The target is a DUF2794 domain-containing protein from Alphaproteobacteria, and the sequence here may be just one domain of it. Its binding site pairs the face of a helix with the edge of a neighboring strand.

Target sequence: MVNLITLKGSRHTSHKLLFSKTELTKILNAYSNGVIKDHWRDYAIDQTGKISIFSIFKNSREKATFCITKRRESNKKLERFSLEYRLRTVEVSSNLDKILKRLENMPKLLKN

Starting design, a 64-residue minibinder: NKLKKMIKEVNKDFAKLYLKFIDGEFNEKLLEKFIKKYSKDFKIEVFYKKDKDKYSFRVYLEPK

Here is the predicted structure of the unmutated complex.
């Protein structure tokens, strides 16, 4: 049996919420500045249902230190990002740049 | 600045690869090619998992 992957007769992926290419590139660039500064080494991207999560790990054996979550509000079809530090929400915005600016400023606070 | 430029290229290529994975156009040869391209300059490991409605990537990236 041959599995044919049909390119887009319809928007089957419209059920998923993904970081766009631009969004993911911005997130990865912000992450990589932390790699250069030796703040962290690995990340994960998880997509399920109507949520995508970019998780940043200071220690591969621990829970994620930061999570950037993209969610869609069902009643308005608006997309919203959140930044979590150790499971506490520290920033929520529809503007990803605001989230990433907050992330950029937080490594100074991580020295302990 | 050379490291910063190199990382930007890594990120651009990975974003493209990730989106192909989600769209179902991913294959392991593309992942191997990506890792091989950058492994001279980085320690890089990639793990991925796809279930019906759940997609995961885990990436380790360290400059050498």
């Amino acid at each position: 049996m041959v599995n044919l992957i049909t390119l887009k007769g319809s928007r089957h992926t419209s059920h998923k919420l993904l970081f766009s290419k631009t969004e993911l590139t911005k997130i990865l660039n912000a992450y990589s500045n932390g790699v250069i500064k030796d703040h962290w080494r690995d990340y994960a991207i998880d997509q399920t249902g109507k949520i995508s999560i970019f998780s940043i790990f200071k220690n591969s054996r621990e829970k994620a230190t930061f999570c950037i979550t993209k969610r869609r509000e069902s009643n308005k079809k608006l997309e919203r990002f959140s930044l979590e530090y150790r499971l506490r929400t520290v920033e929520v915005s529809s503007n990803l740049d605001k989230i990433l600016k907050r992330l950029e400023n937080m490594p100074k606070l991580l020295k302990n | 600045n050379k490291l910063k430029k190199m990382i930007k290229e890594v990120n651009k290529d990975f974003a493209k690869l990730y989106l192909k994975f989600i769209d179902g156009e991913f294959n392991e040869k593309l992942l191997e090619k990506f890792i091989k391209k950058y492994s001279k300059d980085f320690k890089i490991e990639v793990f991925y998992k796809k279930d019906k409605d759940k997609y995961s990537f885990r990436v380790y990236l360290e400059p050498k």

The binder's first helix lies along target Leu24, Leu28, Ser32 and Ile36, while its second strand pairs, backbone to backbone, with the target strand from Arg41 to Gln47. All structures and binding outcomes here are computer predictions, not measurements. Each trial makes replacements in the reference, the best binder so far, and is compared with it.

The first trial, K54P/Y55K/R58Y, is classed as sharply reducing predicted affinity. All three positions lie on the pairing strand, where Tyr55 rests on target Lys16 and Gln47 and Arg58 forms a salt bridge with target Asp42. The variant has no reliable bound structure. Proline suits strands poorly, and Lys55 could repel target Lys16, but the effects cannot be separated.

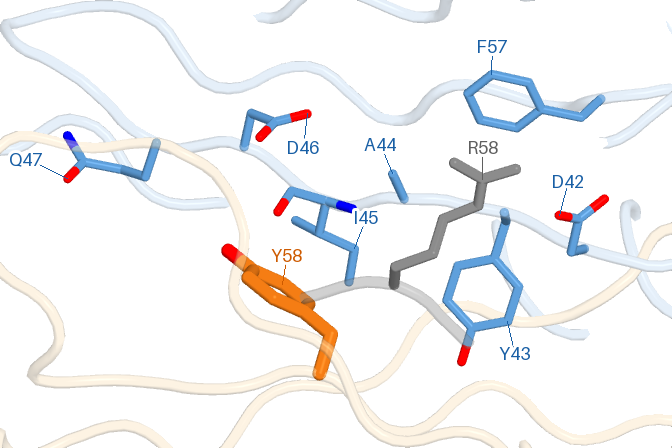
R58Y near target Asp42, Ala44 and Phe57, with the variant laid onto the reference pose (old side chain gray, new one orange, target residues blue). In every panel, a dashed line is a polar contact in that particular model; the text counts only contacts that most of the models share.

Predicted binding after F14W/V59L is worse than that of the reference. Phe14 touches target Leu28, Tyr43 and Ile45, whereas tryptophan keeps only Tyr43, adding a hydrogen bond to it. Binder residues 59 and 61 lose their backbone bonds to the target strand, suggesting that the extra bulk disturbs the pairing.

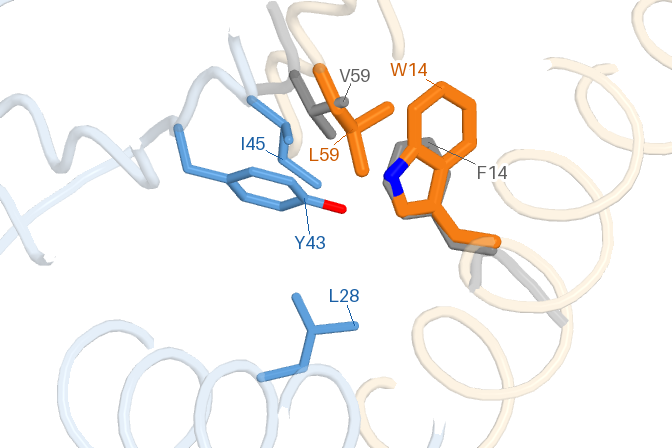
F14W/V59L with target Leu28, Tyr43 and Ile45.

With K4R/E25D, binding holds steady in the model. Lys4 only grazes target Asn33 and Ile36; arginine hydrogen-bonds to the first and leans on the second, to no evident benefit. Loop position 25 makes no lasting contact either way.

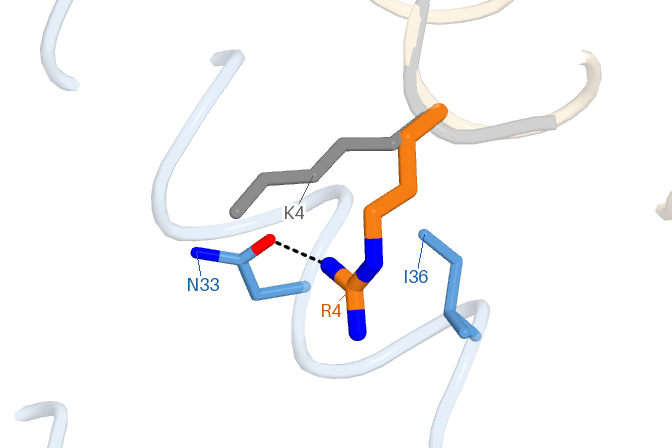
K4R with target Asn33 and Ile36.

For N11V/E62D, the predicted verdict is unfavorable. Valine keeps Asn11's packing against target Leu28 but cannot make its hydrogen bonds to target Leu28, Asn29 and Ser32. The shorter Asp62 retains the salt bridge to target Arg41, yet the binder shifts and its Leu61 loses a backbone bond to that arginine. Either replacement could be responsible.

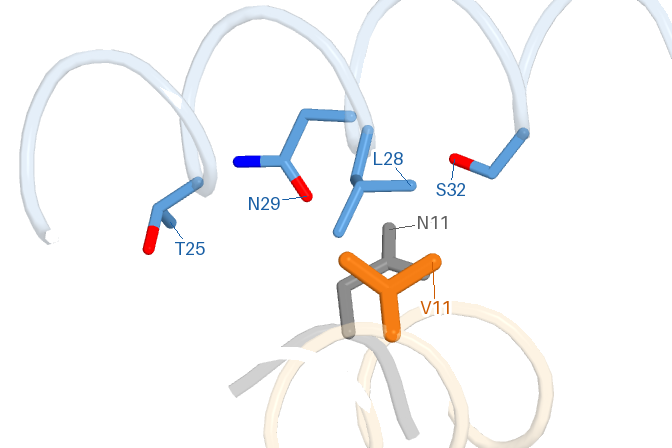
N11V with target Leu28, Asn29 and Ser32.

K8H/Y60H is classed as neutral for predicted affinity. Position 8 only brushes target Asn29, before and after. His60 lies against target Arg41 and Asp42 as the tyrosine does and adds a hydrogen bond to the aspartate, while binder Glu62 stops packing against that arginine.

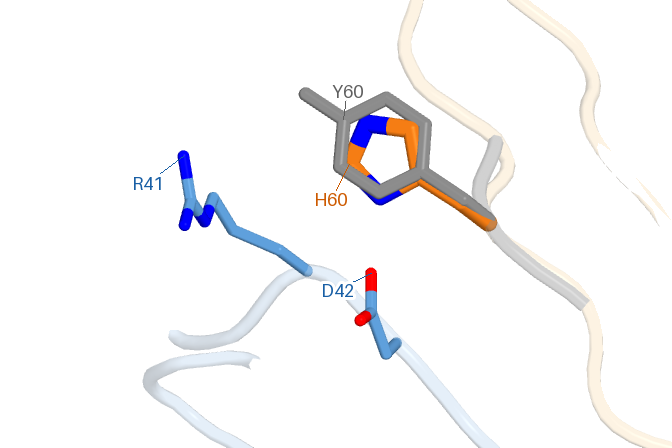
Y60H with target Arg41 and Asp42.

After Y18S/E25K, the binder is expected to bind worse than the reference. Tyr18 covers target Leu24 and Ile45, which the small, polar serine hardly reaches. Since position 25 stays away from the target, lost hydrophobic packing is the likelier cause.

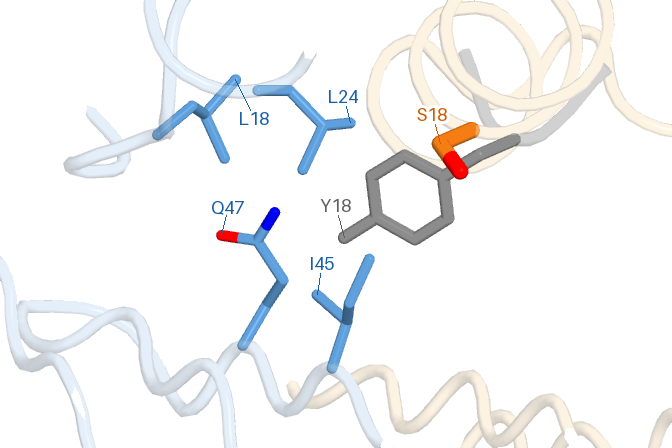
Y18S with target Leu24 and Ile45.

With N11V/L19Y, modelled binding rises, and this variant becomes the reference. Val11 again gives up hydrogen bonds while staying against the hydrophobic target Leu28. Leu19 touches only target Lys21, but tyrosine also reaches target Leu24 and hydrogen-bonds to the backbone of target Phe19 and Ser20. Tyr19 is a plausible source of the gain, though neither replacement is tested alone.

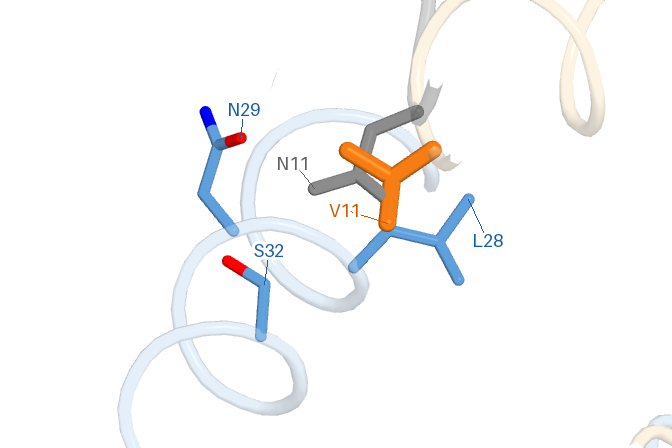
N11V with target Leu28, Asn29 and Ser32.

The predicted verdict on A15Q/K54Y is neutral. Both positions start with little contact. Gln15 hydrogen-bonds to target Thr25 and the backbone of target Lys21, and Tyr54 packs against and hydrogen-bonds to target Asp46. Binder Leu61 and Pro63 lose their hold on target Arg41 and Val35, which may offset these additions.

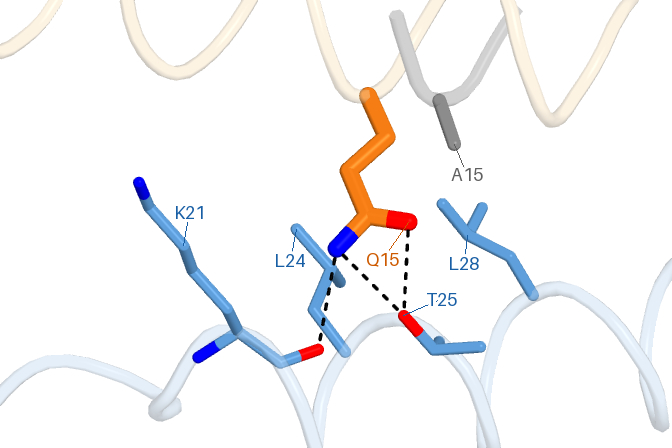
A15Q with target Lys21, Thr25 and Leu28.

A15P/E62I also falls in the neutral class for computed affinity. Proline fits more closely than alanine against target Leu24 and Leu28, although it usually strains a helix. Ile62 largely lets go of target Arg41, so the glutamate's contact there appears dispensable.

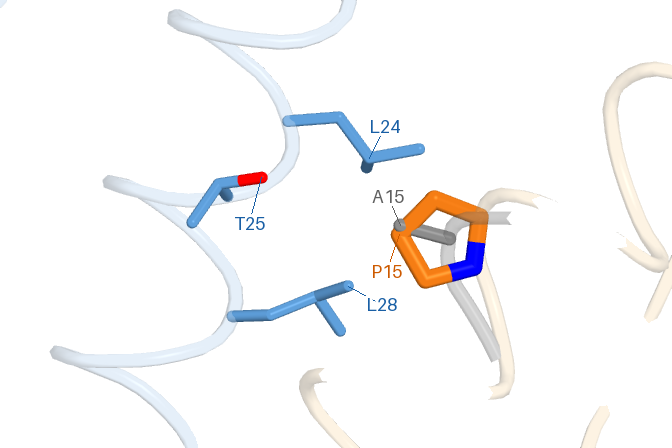
A15P with target Leu24 and Leu28.

Predicted binding after K4E/K49Y/K54Y is on par with the reference. Glu4 rests on target Ile36 as lysine does in the reference, and position 49, on the binder's first strand, makes no steady contact. Tyr54 again engages target Asp46, and binder Asp53 gains a backbone hydrogen bond to target Thr48, without a clear payoff.

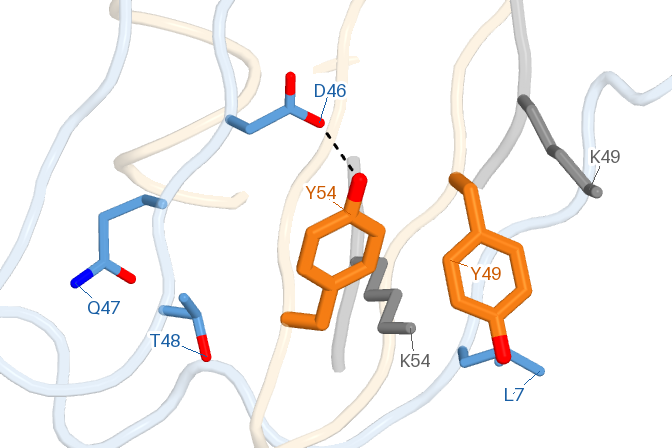
K54Y and K49Y with target Asp46, Gln47 and Thr48.

With F14T/L61M, the model's binding improves, giving a new reference. Threonine trades the phenyl ring's broad packing for a hydrogen bond to target Tyr43. Met61 keeps the backbone bond to target Arg41 and reaches target Tyr31. A smaller residue at 14 may let the helix settle better, but the methionine could also contribute.

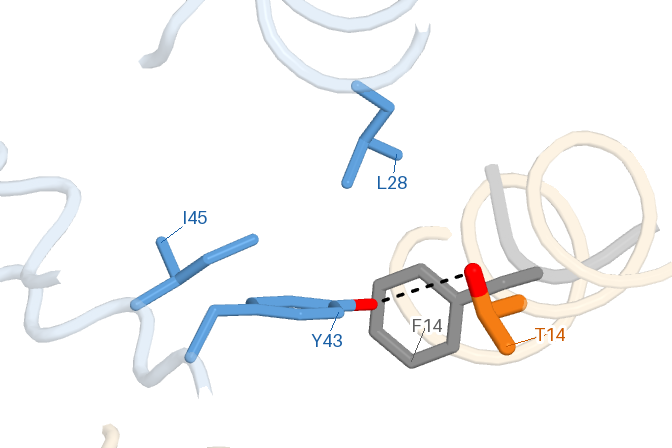
F14T with target Leu28, Tyr43 and Ile45.

For K4E/K54Y/M61L, the predicted verdict is favorable, and all three are carried forward. Glu4 stays on target Ile36, while Tyr54 and Asp53 renew their bonds to target Asp46 and Thr48. The restored Leu61 only skims target Tyr31 and Arg41, so methionine is evidently not required. The contacts do not explain why K4E and K54Y now belong to a gain after their earlier neutral showing.

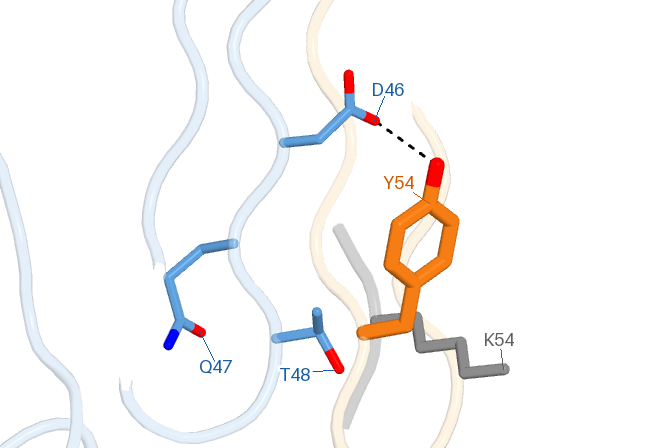
K54Y with target Asp46, Gln47 and Thr48.

A15Q/Y55K is classed as strongly affinity-reducing in the prediction, and no dependable complex emerges. Ala15 has little contact to lose, and glutamine was tolerated there earlier. That points to Y55K, which puts a positive charge where an aromatic ring rests against target Lys16.

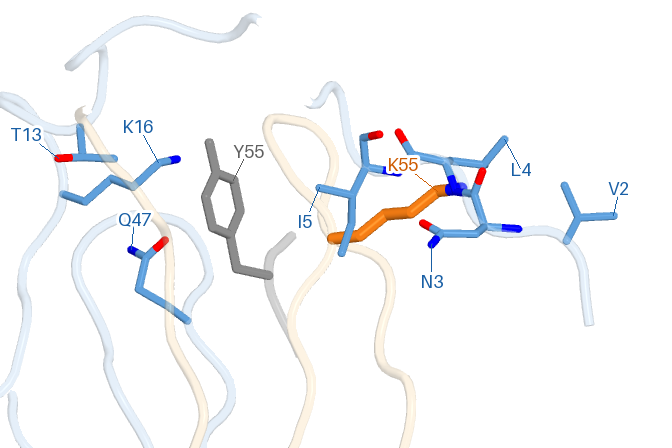
Y55K near target Lys16 and Gln47, with the variant laid onto the reference pose.

After D23M/Y48H/E62W, predicted binding is far worse than the reference's. Positions 23 and 48 stay clear of the target. Trp62 still touches target Arg41 but cannot form a salt bridge, and the binder shifts, loosening its Lys8 and Thr14 from the target. Since isoleucine was tolerated at 62, lost charge alone is an unlikely explanation; bulk or effects on the binder's own fold may matter.

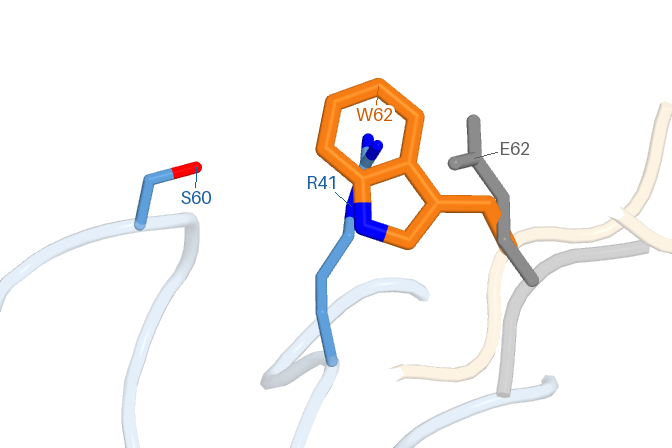
E62W with target Arg41 and Ser60.

With Y55K/Y60F, modelled binding drops steeply, leaving no trustworthy pose. Phe60 keeps the ring that lies against target Arg41 and Asp42, and histidine was accepted there. Suspicion again falls on losing Tyr55 beside target Lys16.

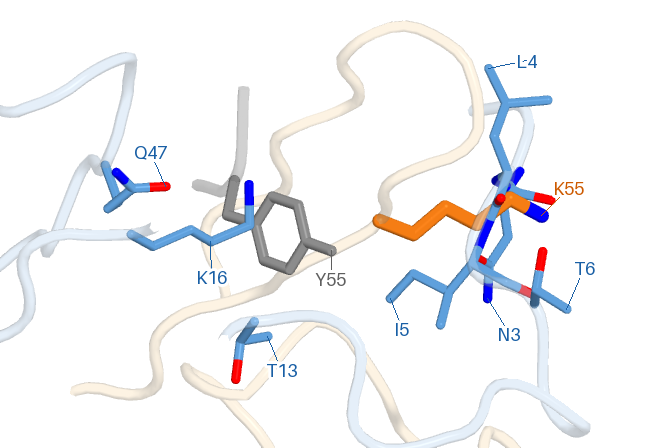
Y55K near target Lys16 and Gln47, with the variant laid onto the reference pose.

The verdict on Y19R/R58W is neutral for predicted binding. Arg19 gives up most of the tyrosine's contact with target Lys21 and Leu24. Trp58 covers target Asp42, Ala44 and Phe57 as arginine does, with a hydrogen bond in place of the salt bridge. Neither original side chain seems essential, though a gain could be masking a loss.

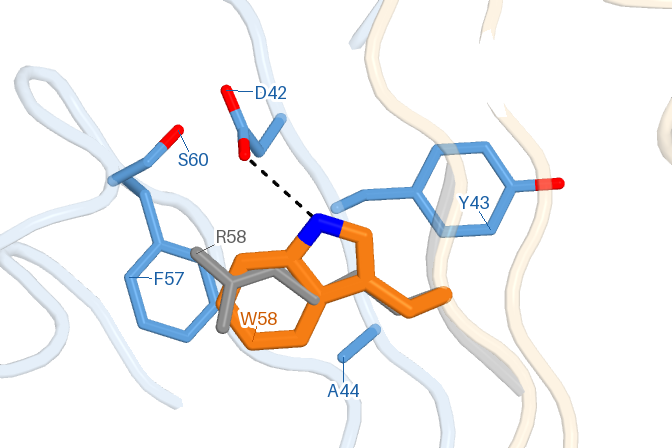
R58W with target Asp42, Ala44 and Phe57.

T14L/A15Q is classed as affinity-neutral by the model. Leucine loses the threonine's hydrogen bond and most of its packing with target Tyr43, while Gln15 again bonds to target Lys21 and Thr25. Either the threonine's bond matters little or the glutamine compensates.

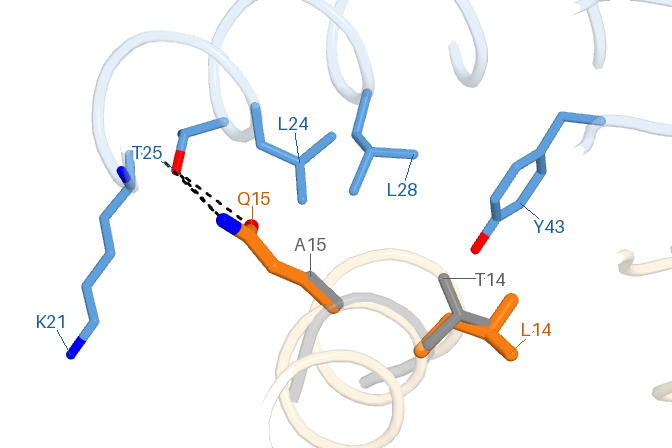
T14L/A15Q with target Lys21, Thr25, Leu28 and Tyr43.

Predicted binding after A15Q/F47E/Y55K is far below that of the reference, with no credible bound arrangement. Phe47 has no regular target contact, although a charge there could upset the binder's fold. Lys55 once more displaces the ring beside target Lys16, and is the common thread in every lost pose.

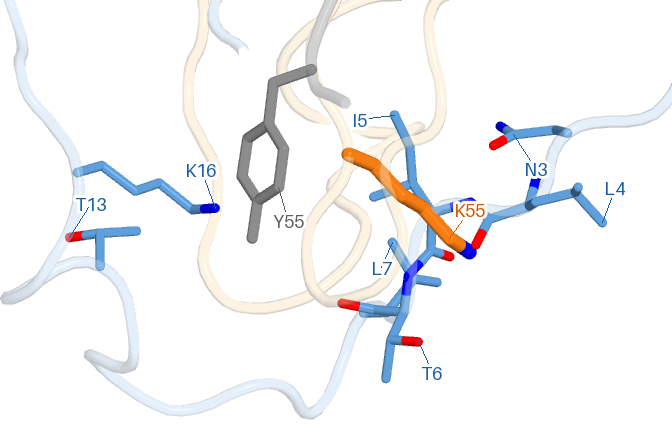
Y55K near target Thr13 and Lys16, with the variant laid onto the reference pose.

With Y18F/Y19L/F21L, binding falls in the model. Phe18 preserves the packing on target Leu24 and Ile45, and position 21 stays off the interface. Leu19 leaves target Lys21 and only grazes target Leu24, and binder residues 53 to 55 lose contacts too. This fits a preference for a longer side chain at 19, without isolating it.

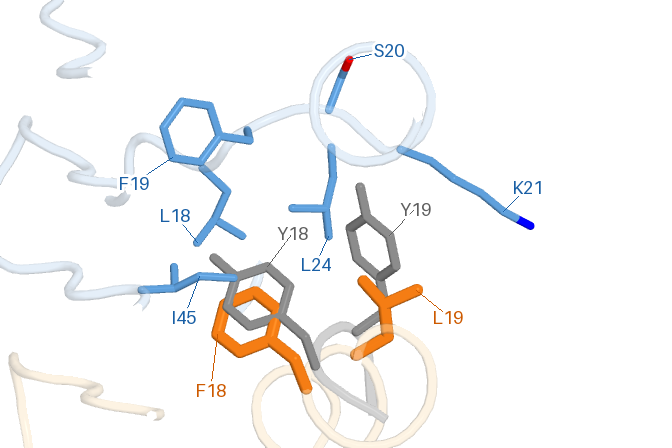
Y18F/Y19L with target Lys21, Leu24 and Ile45.

The best design overall comes from the twelfth trial. It differs from the start by K4E/N11V/F14T/L19Y/K54Y, has a confidently modelled interface and is predicted to bind far better.

Final design: NKLEKMIKEVVKDTAKLYYKFIDGEFNEKLLEKFIKKYSKDFKIEVFYKKDKDYYSFRVYLEPK

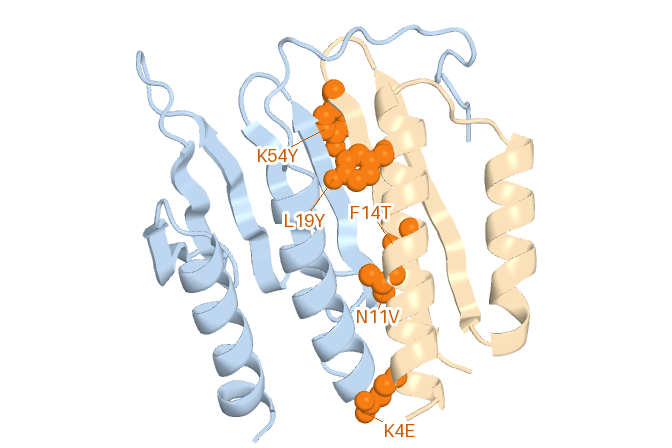
The final complex, with the target pale blue, the binder pale orange and side chains that differ from the start as orange spheres.

For this target, the predictions favor a binder strand whose residues 55, 57 and 59 pair by their backbones with target Gln47, Ile45 and Tyr43. Along it they favor Tyr55 against target Lys16, Tyr54 beside target Asp46, arginine or tryptophan at 58 across target Asp42, Ala44 and Phe57, and a ring at 60 beside target Arg41.

On the binder's helix, they favor hydrophobic Ile7 and Val11 against the target helix, a modest side chain such as threonine at 14 by target Tyr43, an aromatic at 18 over target Leu24 and Ile45, and tyrosine at 19 against target Lys21 and Leu24. Positions 4 and 15 tolerate variety, and extra hydrogen bonds there bring no clear gain.

Above all, the predictions argue against lysine at 55. Proline in the pairing strand, serine at 18, tryptophan at 14 or 62 and aspartate at 62 are also suspect, though each appears only alongside other replacements.